User: The target is putative pterin-4-alpha-carbinolamine dehydratase 1 from Gloeobacter violaceus.

Target sequence: MNLTEQRCTACRPDAPRVGAAEIAELHPQIPAWRIVEIEGTPRLERQFRLRDFREAIAFTVRVGEEAEAEGHHPALLTEWGSVKVSWWTHAIAGLHRNDFVMAAKTDAIAAQVGAV

Starting antibody Fv, numbered sequentially along each chain: VH: EVQLLESGGGLVQPGGSLRLSCAASGFTISDYLTSWVRQAPGKGLEWVSSISNKEGSTYYADSVKGRFTISRDNSKNTLYLQMNSLRAEDTAVYYCARDSSPLLKGFNLFHVWGQGTTVTVSS VL: QAVLTQPASLSASPGASASLTCTLRSGINVGYKEIYWYQQKPGSPPQYLLRYLLEFVKQQGSGVPSRFSGSKDASANAGILLISGLQSEDEADYYCMIFHRLTYVFGGGTKLTVL

Structure prediction before any mutation:
Amino acid sequence: MNLTEQRCTACRPDAPRVGAAEIAELHPQIPAWRIVEIEGTPRLERQFRLRDFREAIAFTVRVGEEAEAEGHHPALLTEWGSVKVSWWTHAIAGLHRNDFVMAAKTDAIAAQVGAV
Amino acid sequence: EVQLLESGGGLVQPGGSLRLSCAASGFTISDYLTSWVRQAPGKGLEWVSSISNKEGSTYYADSVKGRFTISRDNSKNTLYLQMNSLRAEDTAVYYCARDSSPLLKGFNLFHVWGQGTTVTVSS
Amino acid sequence: QAVLTQPASLSASPGASASLTCTLRSGINVGYKEIYWYQQKPGSPPQYLLRYLLEFVKQQGSGVPSRFSGSKDASANAGILLISGLQSEDEADYYCMIFHRLTYVFGGGTKLTVL
């Protein structure tokens, strides 16, 4: 099922993290994203390249607007020519299906508005 | 000289099919996001479909999803729009357009346009 | 419930200024939206003019005169294209566009007449 066509759903604090079988199903749709562990918390992480700082800010705002629309929010590290985007779910201190949905939407934004 | 040239428009009956072509010159088509945008007679612009650079991810407006297919042939440097199950409301001038690559030119959505090709869907 | 609304027509005199509005539907905040503007003359494809997100995040198209500028009116929830020092060649249709929910959305266009 295409992740970009899905919506984020409410995540209860006791919701289970996505397991290895679900990750194997979902991750091929977002192959450029790495699962990294930072301070014990797994995250989906991808760095996008832009021409300069102005374009990096514009991309940051586009991702932020989609995050607000879905009610699920990332970490965004904006630098000259680069935006690093991280998705995880604070309530469960790990990965939820919502994080994969948002990573796919982030990829669609990048593809349609010109990030690499 | 960067150019886009559309072809393949014509008169088609409702339910029919048509394939539009957009020949690119002066640049490599797979380096850019490329799109189809249409304009019905006397009306405004409507985005139809886009295909991303290198990866070739495809995106469609809801009005055409399931009926139209965007593709490209990198060996011919050409963008295509396969239009099936055509309806009267698909009558329009169809433009192809190119974005900028973010690493080369910044975010100039629909920066370069072709001259358009006319599709008329009528019985 | 159009996503973007533009007045159908606008007239202004040579040398004057024209302020073209692009109003976003309720529920879409203009502050977060980069507004793209295009000019289209009869019989021709559109041409990119400029885009505006913030005063320090904006871009003028190559060869577009500086008398064209973008801004926003937050109280009206609208993007603004300002054309100062109007010339006869500015007579055209003007379209705004945004990227919204993974799609591109154009306004209906404004026909600017320079009289």
């Amino acid at each position: 099922m295409n992740l970009t066509e899905q919506r984020c759903t409410a995540c209860r604090p006791d919701a289970p993290r996505v397991g290895a079988a679900e990750i194997a199903e979902l991750h091929p749709q977002i192959p450029a994203w790495r699962i990294v562990e930072i301070e014990g918390t797994p995250r989906l992480e991808r760095q996008f390249r832009l021409r300069d700082f102005r374009e990096a800010i514009a991309f940051t705002v586009r991702v932020g607007e989609e995050a607000e629309a879905e009610g699920h929010h990332p970490a965004l590290l904006t630098e000259w020519g680069s935006v690093k985007v991280s998705w995880w779910t604070h309530a469960i201190a790990g990965l939820h299906r919502n994080d994969f949905v948002m990573a796919a939407k982030t990829d669609a934004i990048a593809a349609q508005v010109g990030a690499v | 000289e960067v150019q886009l040239l559309e072809s393949g428009g014509g008169l088609v009956q409702p339910g029919g099919s048509l394939r539009l072509s957009c020949a690119a010159s002066g640049f490599t088509i797979s380096d850019y996001l490329t799109s189809w945008v249409r304009q019905a007679p006397g009306k405004g612009l409507e985005w139809v479909s886009s295909i991303s650079n290198k990866e070739g991810s495809t995106y469609y407006a809801d009005s055409v999803k399931g009926r139209f297919t965007i593709s490209r042939d990198n060996s011919k440097n050409t963008l295509y729009l396969q239009m099936n199950s055509l309806r009267a409301e698909d009558t329009a001038v169809y433009y192809c357009a190119r974005d900028s690559s973010p690493l080369l030119k910044g975010f100039n959505l629909f920066h370069v346009w072709g001259q358009g090709t006319t599709v008329t869907v009528s019985s | 419930q159009a996503v973007l609304t533009q007045p159908a027509s606008l007239s202004a005199s040579p040398g004057a200024s024209a302020s073209l509005t692009c109003t976003l539907r309720s529920g879409i905040n203009v502050g977060y939206k980069e507004i793209y503007w295009y000019q289209q003359k009869p019989g021709s494809p559109p041409q990119y003019l400029l885009r505006y997100l913030l005063e320090f995040v904006k871009q003028q198209g190559s060869g577009v005169p500086s008398r064209f500028s973008g801004s926003k009116d937050a109280s009206a929830n609208a993007g603004i294209l300002l054309i100062s020092g109007l010339q006869s060649e500015d007579e055209a249709d003007y379209y705004c566009m945004i990227f919204h929910r993974l799609t591109y959305v154009f306004g209906g266009g404004t026909k600017l007449t320079v009289l």

All structures and binding outcomes here are computed rather than measured.

The first round is H:p.Phe107Met, in heavy-chain CDR-H3, where the phenylalanine rests against the target's Val113 and Gly114. Does it cost us anything in binding?

Model: No cost; predicted binding holds. H:Met107 lies against Glu55 instead (residues without H: or L: are the target's), suggesting that this position has some freedom. The starting design remains our template.

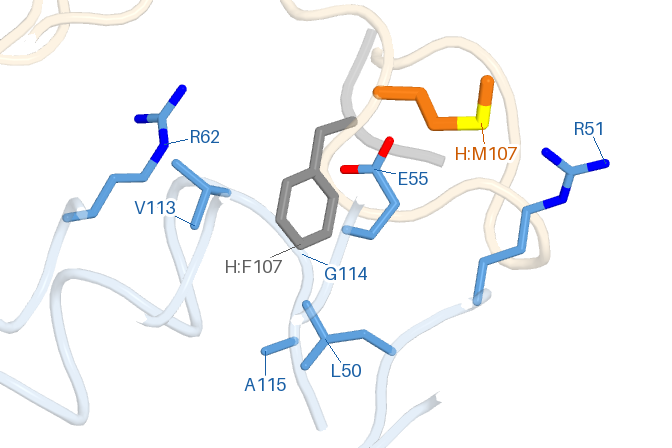
H:p.Phe107Met, with the old side chain gray, the new one orange, and target residues including Glu55, Val113 and Gly114 blue. Dashes in these pictures mark polar contacts in a single prediction; the discussion ignores those that don't recur across predictions.

User: In CDR-L1, L:Tyr32 only grazes Val61 and Glu65. Does the L:p.Tyr32Arg variant bind more tightly than the template?

Model: No, about as tightly, by prediction. The arginine contacts Glu65 but forms no salt bridge, which may be why the complementary charge adds little. The template stands.

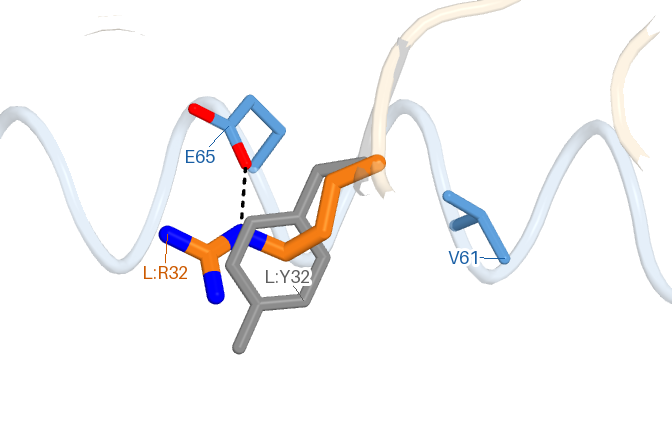
L:p.Tyr32Arg beside target Val61 and Glu65.

User: H:Leu104 and H:Gly106 brush Arg51, the latter also Glu55, while L:Tyr104 in CDR-L3 leans on Gln112 and hydrogen-bonds to its backbone. Does H:p.Leu104Gln + H:p.Gly106Ala + L:p.Tyr104Gln improve recognition?

Model: No; predicted recognition is essentially unaffected, and the template stays. The heavy-chain replacements remain peripheral. L:Gln104 hardly reaches Gln112, which also loses contact with H:Leu33 and H:Tyr59, while L:Phe99 gains Arg62. The tyrosine's hydrogen bond seems dispensable, though the mutations could offset one another.

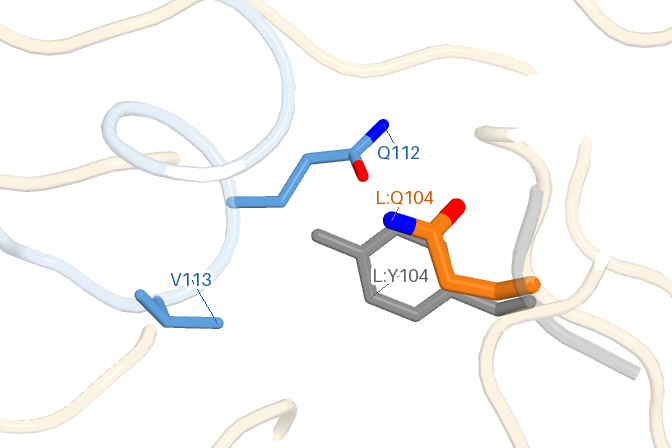
L:p.Tyr104Gln with target Gln112 and Val113.

User: H:Lys105 in CDR-H3 makes a backbone hydrogen bond to Arg51. Rate H:p.Lys105Glu as positive, negative, or null for affinity.

Model: Positive, the predictions say, so this becomes the template. H:Glu105 keeps the same backbone bond, so the contacts alone don't explain the gain. A negative side chain probably suits the surroundings of the positive Arg51 better than lysine does.

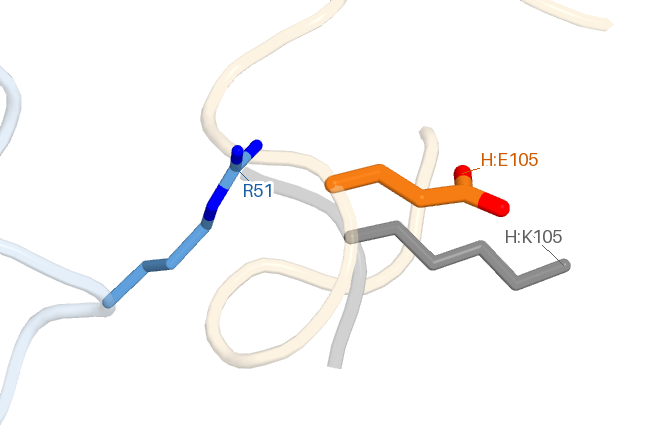
H:p.Lys105Glu beside target Arg51.

User: L:Phe99 in CDR-L3 nestles against Ile109, Gln112 and Val113. Should L:p.Phe99Leu be avoided?

Model: Yes, predicted binding drops sharply, and we keep the phenylalanine. Leucine only skims Arg62, Gln112 and Val113. Although hydrophobic, it appears too small to cover this largely nonpolar patch at the end of a target helix.

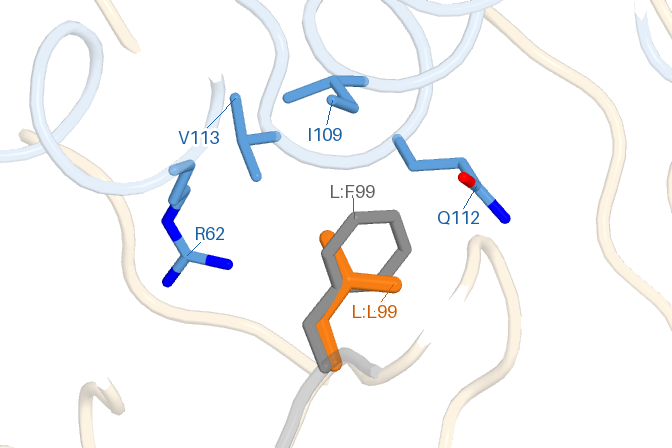
L:p.Phe99Leu among target Arg62, Ile109, Gln112 and Val113.

User: In the template, L:Phe56 of CDR-L2 touches Ile57 and makes a backbone hydrogen bond to Arg54. I'm tempted to drop L:p.Phe56Gly from the panel. Would that mean missing a better binder?

Model: No, drop it; modelled binding declines. Glycine retains just a glancing contact with Arg54. Removing the ring gives up Ile57, and a more flexible loop may hold the backbone bond less well.

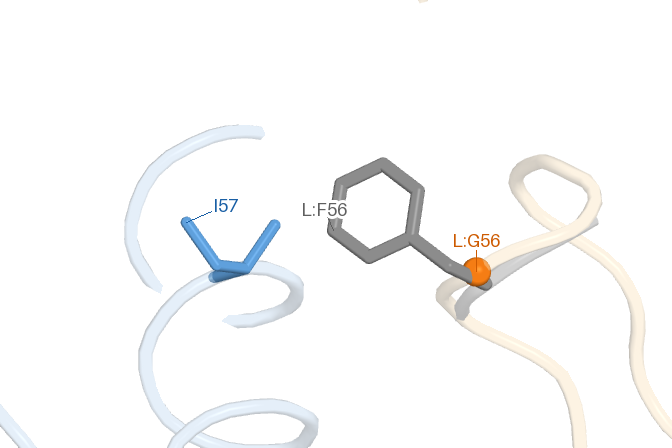
L:p.Phe56Gly next to target Ile57.

User: H:Gly106 lightly touches Arg51 and Glu55, L:Glu34 in CDR-L1 forms a salt bridge with Arg62, and L:Leu53 in CDR-L2 covers Ala58 and Val61. Does H:p.Gly106Asp + L:p.Glu34Asp + L:p.Leu53Ile cost us anything?

Model: Yes, a great deal of predicted binding is lost, so the template is unchanged. H:Asp106 forms salt bridges with Arg51 and Arg54 but sits near the negative Asp52 and Glu55. L:Asp34 keeps its bridge, while L:Ile53 has no stable contact. Charge repulsion and lost packing are both plausible causes, and this round cannot separate them.

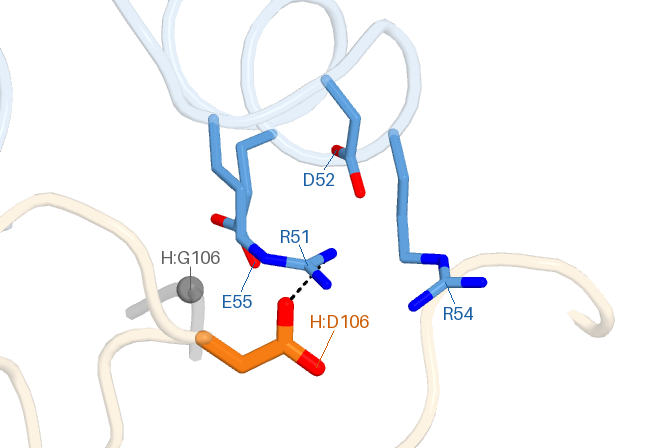
H:p.Gly106Asp amid target Arg51, Asp52, Arg54 and Glu55.

User: H:Phe107 now contacts Leu50, Phe59, Val113, Gly114 and Ala115. Does the H:p.Phe107Tyr variant bind more tightly than the template?

Model: No, it is expected to bind about as tightly, and isn't adopted. Tyrosine keeps only Val113 and Gly114, while L:Val57 gains packing with Arg54 and L:Arg101 with Glu66. The interface seems to accommodate the hydroxyl without profiting from it.

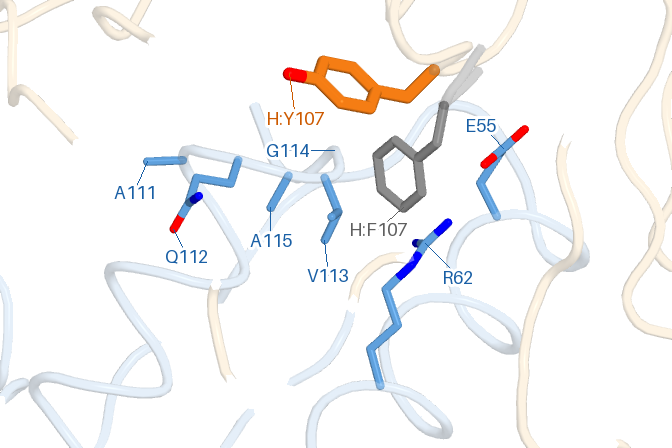
H:p.Phe107Tyr with target residues including Glu55, Val113 and Gly114.

User: H:Asn53 in CDR-H2 has no lasting target contact, H:Phe107 sits among those same residues, and L:Tyr104 hydrogen-bonds to the Gln112 backbone. Does H:p.Asn53Ala + H:p.Phe107Ile + L:p.Tyr104Phe confer improved recognition?

Model: Yes, predicted recognition improves, and all three enter the template. H:Ile107 fits against Glu55 and Val113, with a backbone hydrogen bond to Glu55. L:Phe104 still touches Gln112 without the hydrogen bond, H:Ala53 stays unengaged, and L:Tyr36 loses its hydrogen bond to Arg62. The new backbone bond may help, but no single mutation can take the credit.

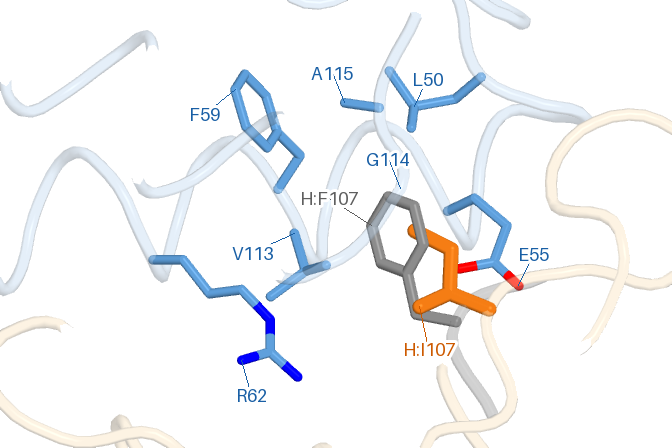
H:p.Phe107Ile with target residues including Leu50, Glu55, Phe59 and Val113.

User: In this template, H:Glu105 only brushes Arg51. Rate the reversion H:p.Glu105Lys as positive, negative, or null for affinity.

Model: Negative, as computed, so glutamate stays. Lysine lies against Arg51, while H:Pro102 loses Gly114, H:Leu103 loses Leu50, and H:Ile107 loses its bond to Glu55. Gains elsewhere, including the restored L:Tyr36 bond, apparently fail to compensate. Both rounds at this position are consistent with a positive charge being unfavorable beside Arg51.

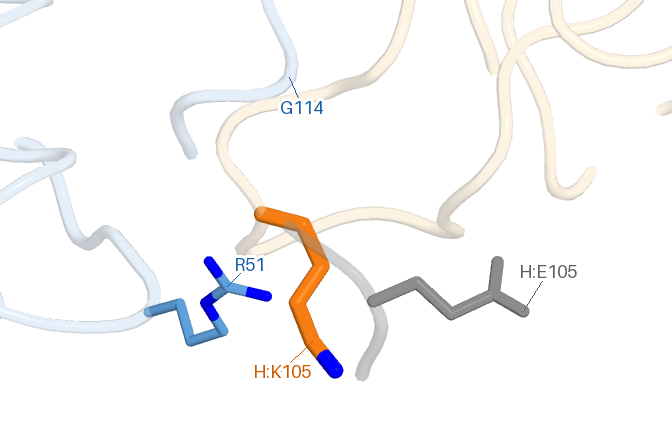
H:p.Glu105Lys near target Arg51 and Gly114, with the old binder laid onto the new pose.

User: L:Leu102 in CDR-L3 sits against Lys105, Ala108 and Ile109, with a backbone hydrogen bond to Gln112. Should L:p.Leu102Trp be avoided?

Model: Yes, modelled binding falls steeply, so leucine stays. Tryptophan keeps that packing and reaches Glu66, but the Gln112 bond disappears. H:Tyr59 also loses Ala108 and Ala111, and L:Phe99 loses Ile109. The bulky ring probably pushes its neighbors off the helix.

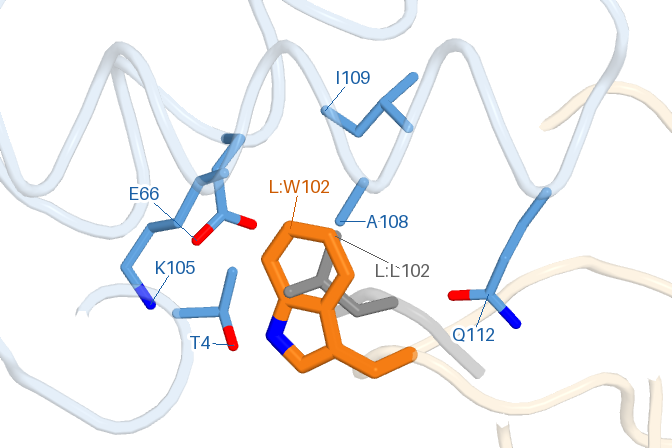
L:p.Leu102Trp with target residues including Glu66, Lys105, Ala108, Ile109 and Gln112.

User: H:Leu33 in CDR-H1 touches Gln112. I'm tempted to drop H:p.Leu33His. Would we miss a better binder?

Model: No, it is predicted to bind about the same, and the template stands. Histidine also touches Gln112, whose polar side chain seems to accept either partner.

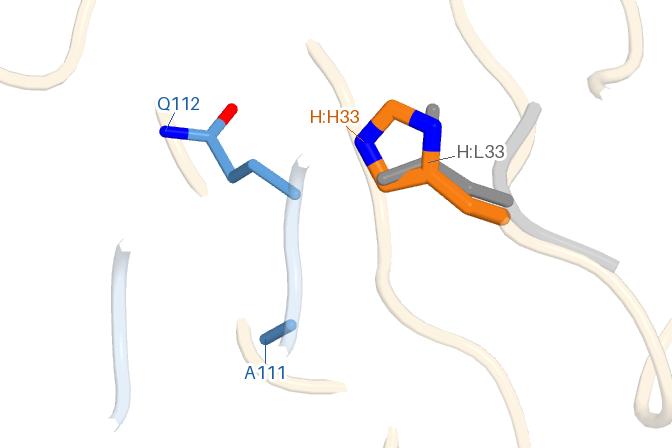
H:p.Leu33His beside target Ala111 and Gln112.

User: L:Tyr36 in CDR-L1 now makes only faint contact with Arg62. Does L:p.Tyr36Trp cost us anything in binding?

Model: No, it gains predicted binding and joins the template. Tryptophan reaches Val113, and H:Ile107 picks up Gly114. The larger ring likely extends the nonpolar cover over Val113, with little to give up since the tyrosine's hydrogen bond is already gone.

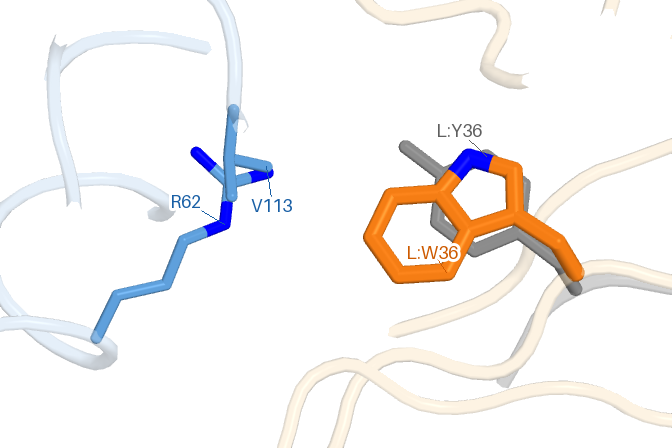
L:p.Tyr36Trp with target Arg62 and Val113.

User: L:Phe56 now just grazes Arg54. L:Arg101 in CDR-L3 forms salt bridges with Glu66 and Glu70, touches Ala69 and lies near Arg7. L:Leu102 still holds Lys105, Ala108, Ile109 and Gln112. Does L:p.Phe56Gln + L:p.Arg101Asn + L:p.Leu102Gln bind more tightly than the template?

Model: No, far less tightly by prediction, so it is set aside. Its placement on the target is too uncertain to describe new contacts. Removing both the arginine's charge and the leucine's hydrophobic surface could explain the loss, but each mutation's share is unknown.

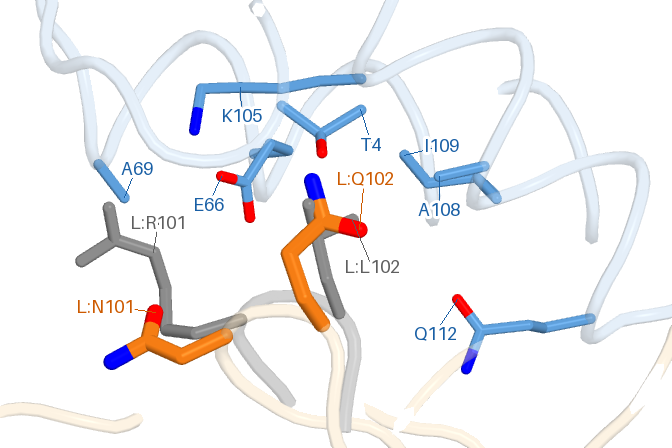
L:p.Arg101Asn + L:p.Leu102Gln laid onto the earlier design's pose, near target residues including Glu66, Ala69, Lys105 and Ile109.

User: L:Phe99 still rests on Ile109, Gln112 and Val113. Does L:p.Phe99Gly improve recognition?

Model: No, predicted recognition worsens greatly, and the template stays. Glycine has only a marginal contact with Arg62. L:Glu34 loses its salt bridge, L:Trp36 loses Val113, and H:Ile107 loses Gly114. Together with the leucine result, this suggests that the ring's bulk matters, perhaps also as a support for its neighbors.

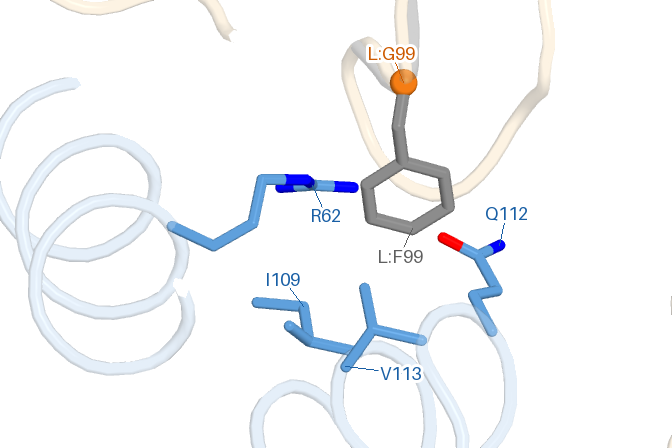
L:p.Phe99Gly among target Arg62, Ile109, Gln112 and Val113.

User: Which design ranks best overall?

Model: The template from round thirteen: VH: EVQLLESGGGLVQPGGSLRLSCAASGFTISDYLTSWVRQAPGKGLEWVSSISAKEGSTYYADSVKGRFTISRDNSKNTLYLQMNSLRAEDTAVYYCARDSSPLLEGINLFHVWGQGTTVTVSS VL: QAVLTQPASLSASPGASASLTCTLRSGINVGYKEIWWYQQKPGSPPQYLLRYLLEFVKQQGSGVPSRFSGSKDASANAGILLISGLQSEDEADYYCMIFHRLTFVFGGGTKLTVL

It carries H:p.Asn53Ala + H:p.Lys105Glu + H:p.Phe107Ile + L:p.Tyr36Trp + L:p.Tyr104Phe. It is predicted to bind far better than the start, with a confidently modelled interface.

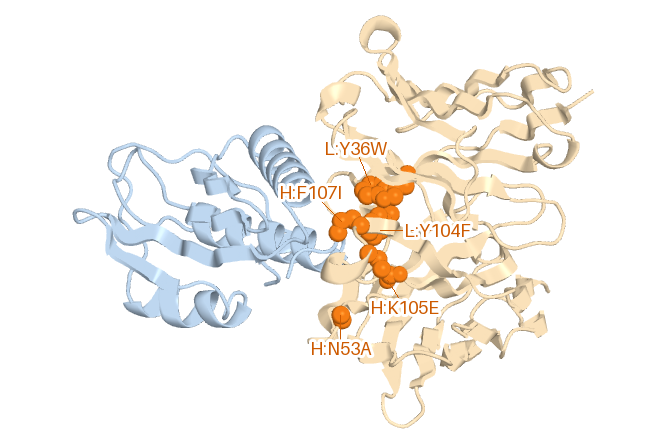
The whole final complex, target pale blue and binder pale orange, with side chains that differ from the start as orange spheres.

User: What does this target want from a binder?

Model: The predictions favor well-fitted hydrophobic cover from Ala108 to Gly114: phenylalanine at L:99, leucine at L:102 and tryptophan at L:36. H:107 accepts several large, mostly nonpolar side chains, with isoleucine in the best design, and H:33 and L:32 also tolerate the replacements tried.

Around that patch, they favor complementary charge, most directly glutamate over lysine at H:105, near Arg51. The best design also pairs L:Arg101 with Glu66 and Glu70, L:Lys33 with Glu65, L:Glu34 with Arg62, and L:Arg51 with Glu55, although no round isolates those bridges.

They argue against shrinking L:Phe99, putting tryptophan at L:102 or placing glycine at L:56. Less certainly, because the evidence comes from combined mutations, they disfavor an acid at H:106 near Asp52 and Glu55, disturbing the packing of L:Leu53, and replacing L:Arg101 and L:Leu102 with neutral polar residues.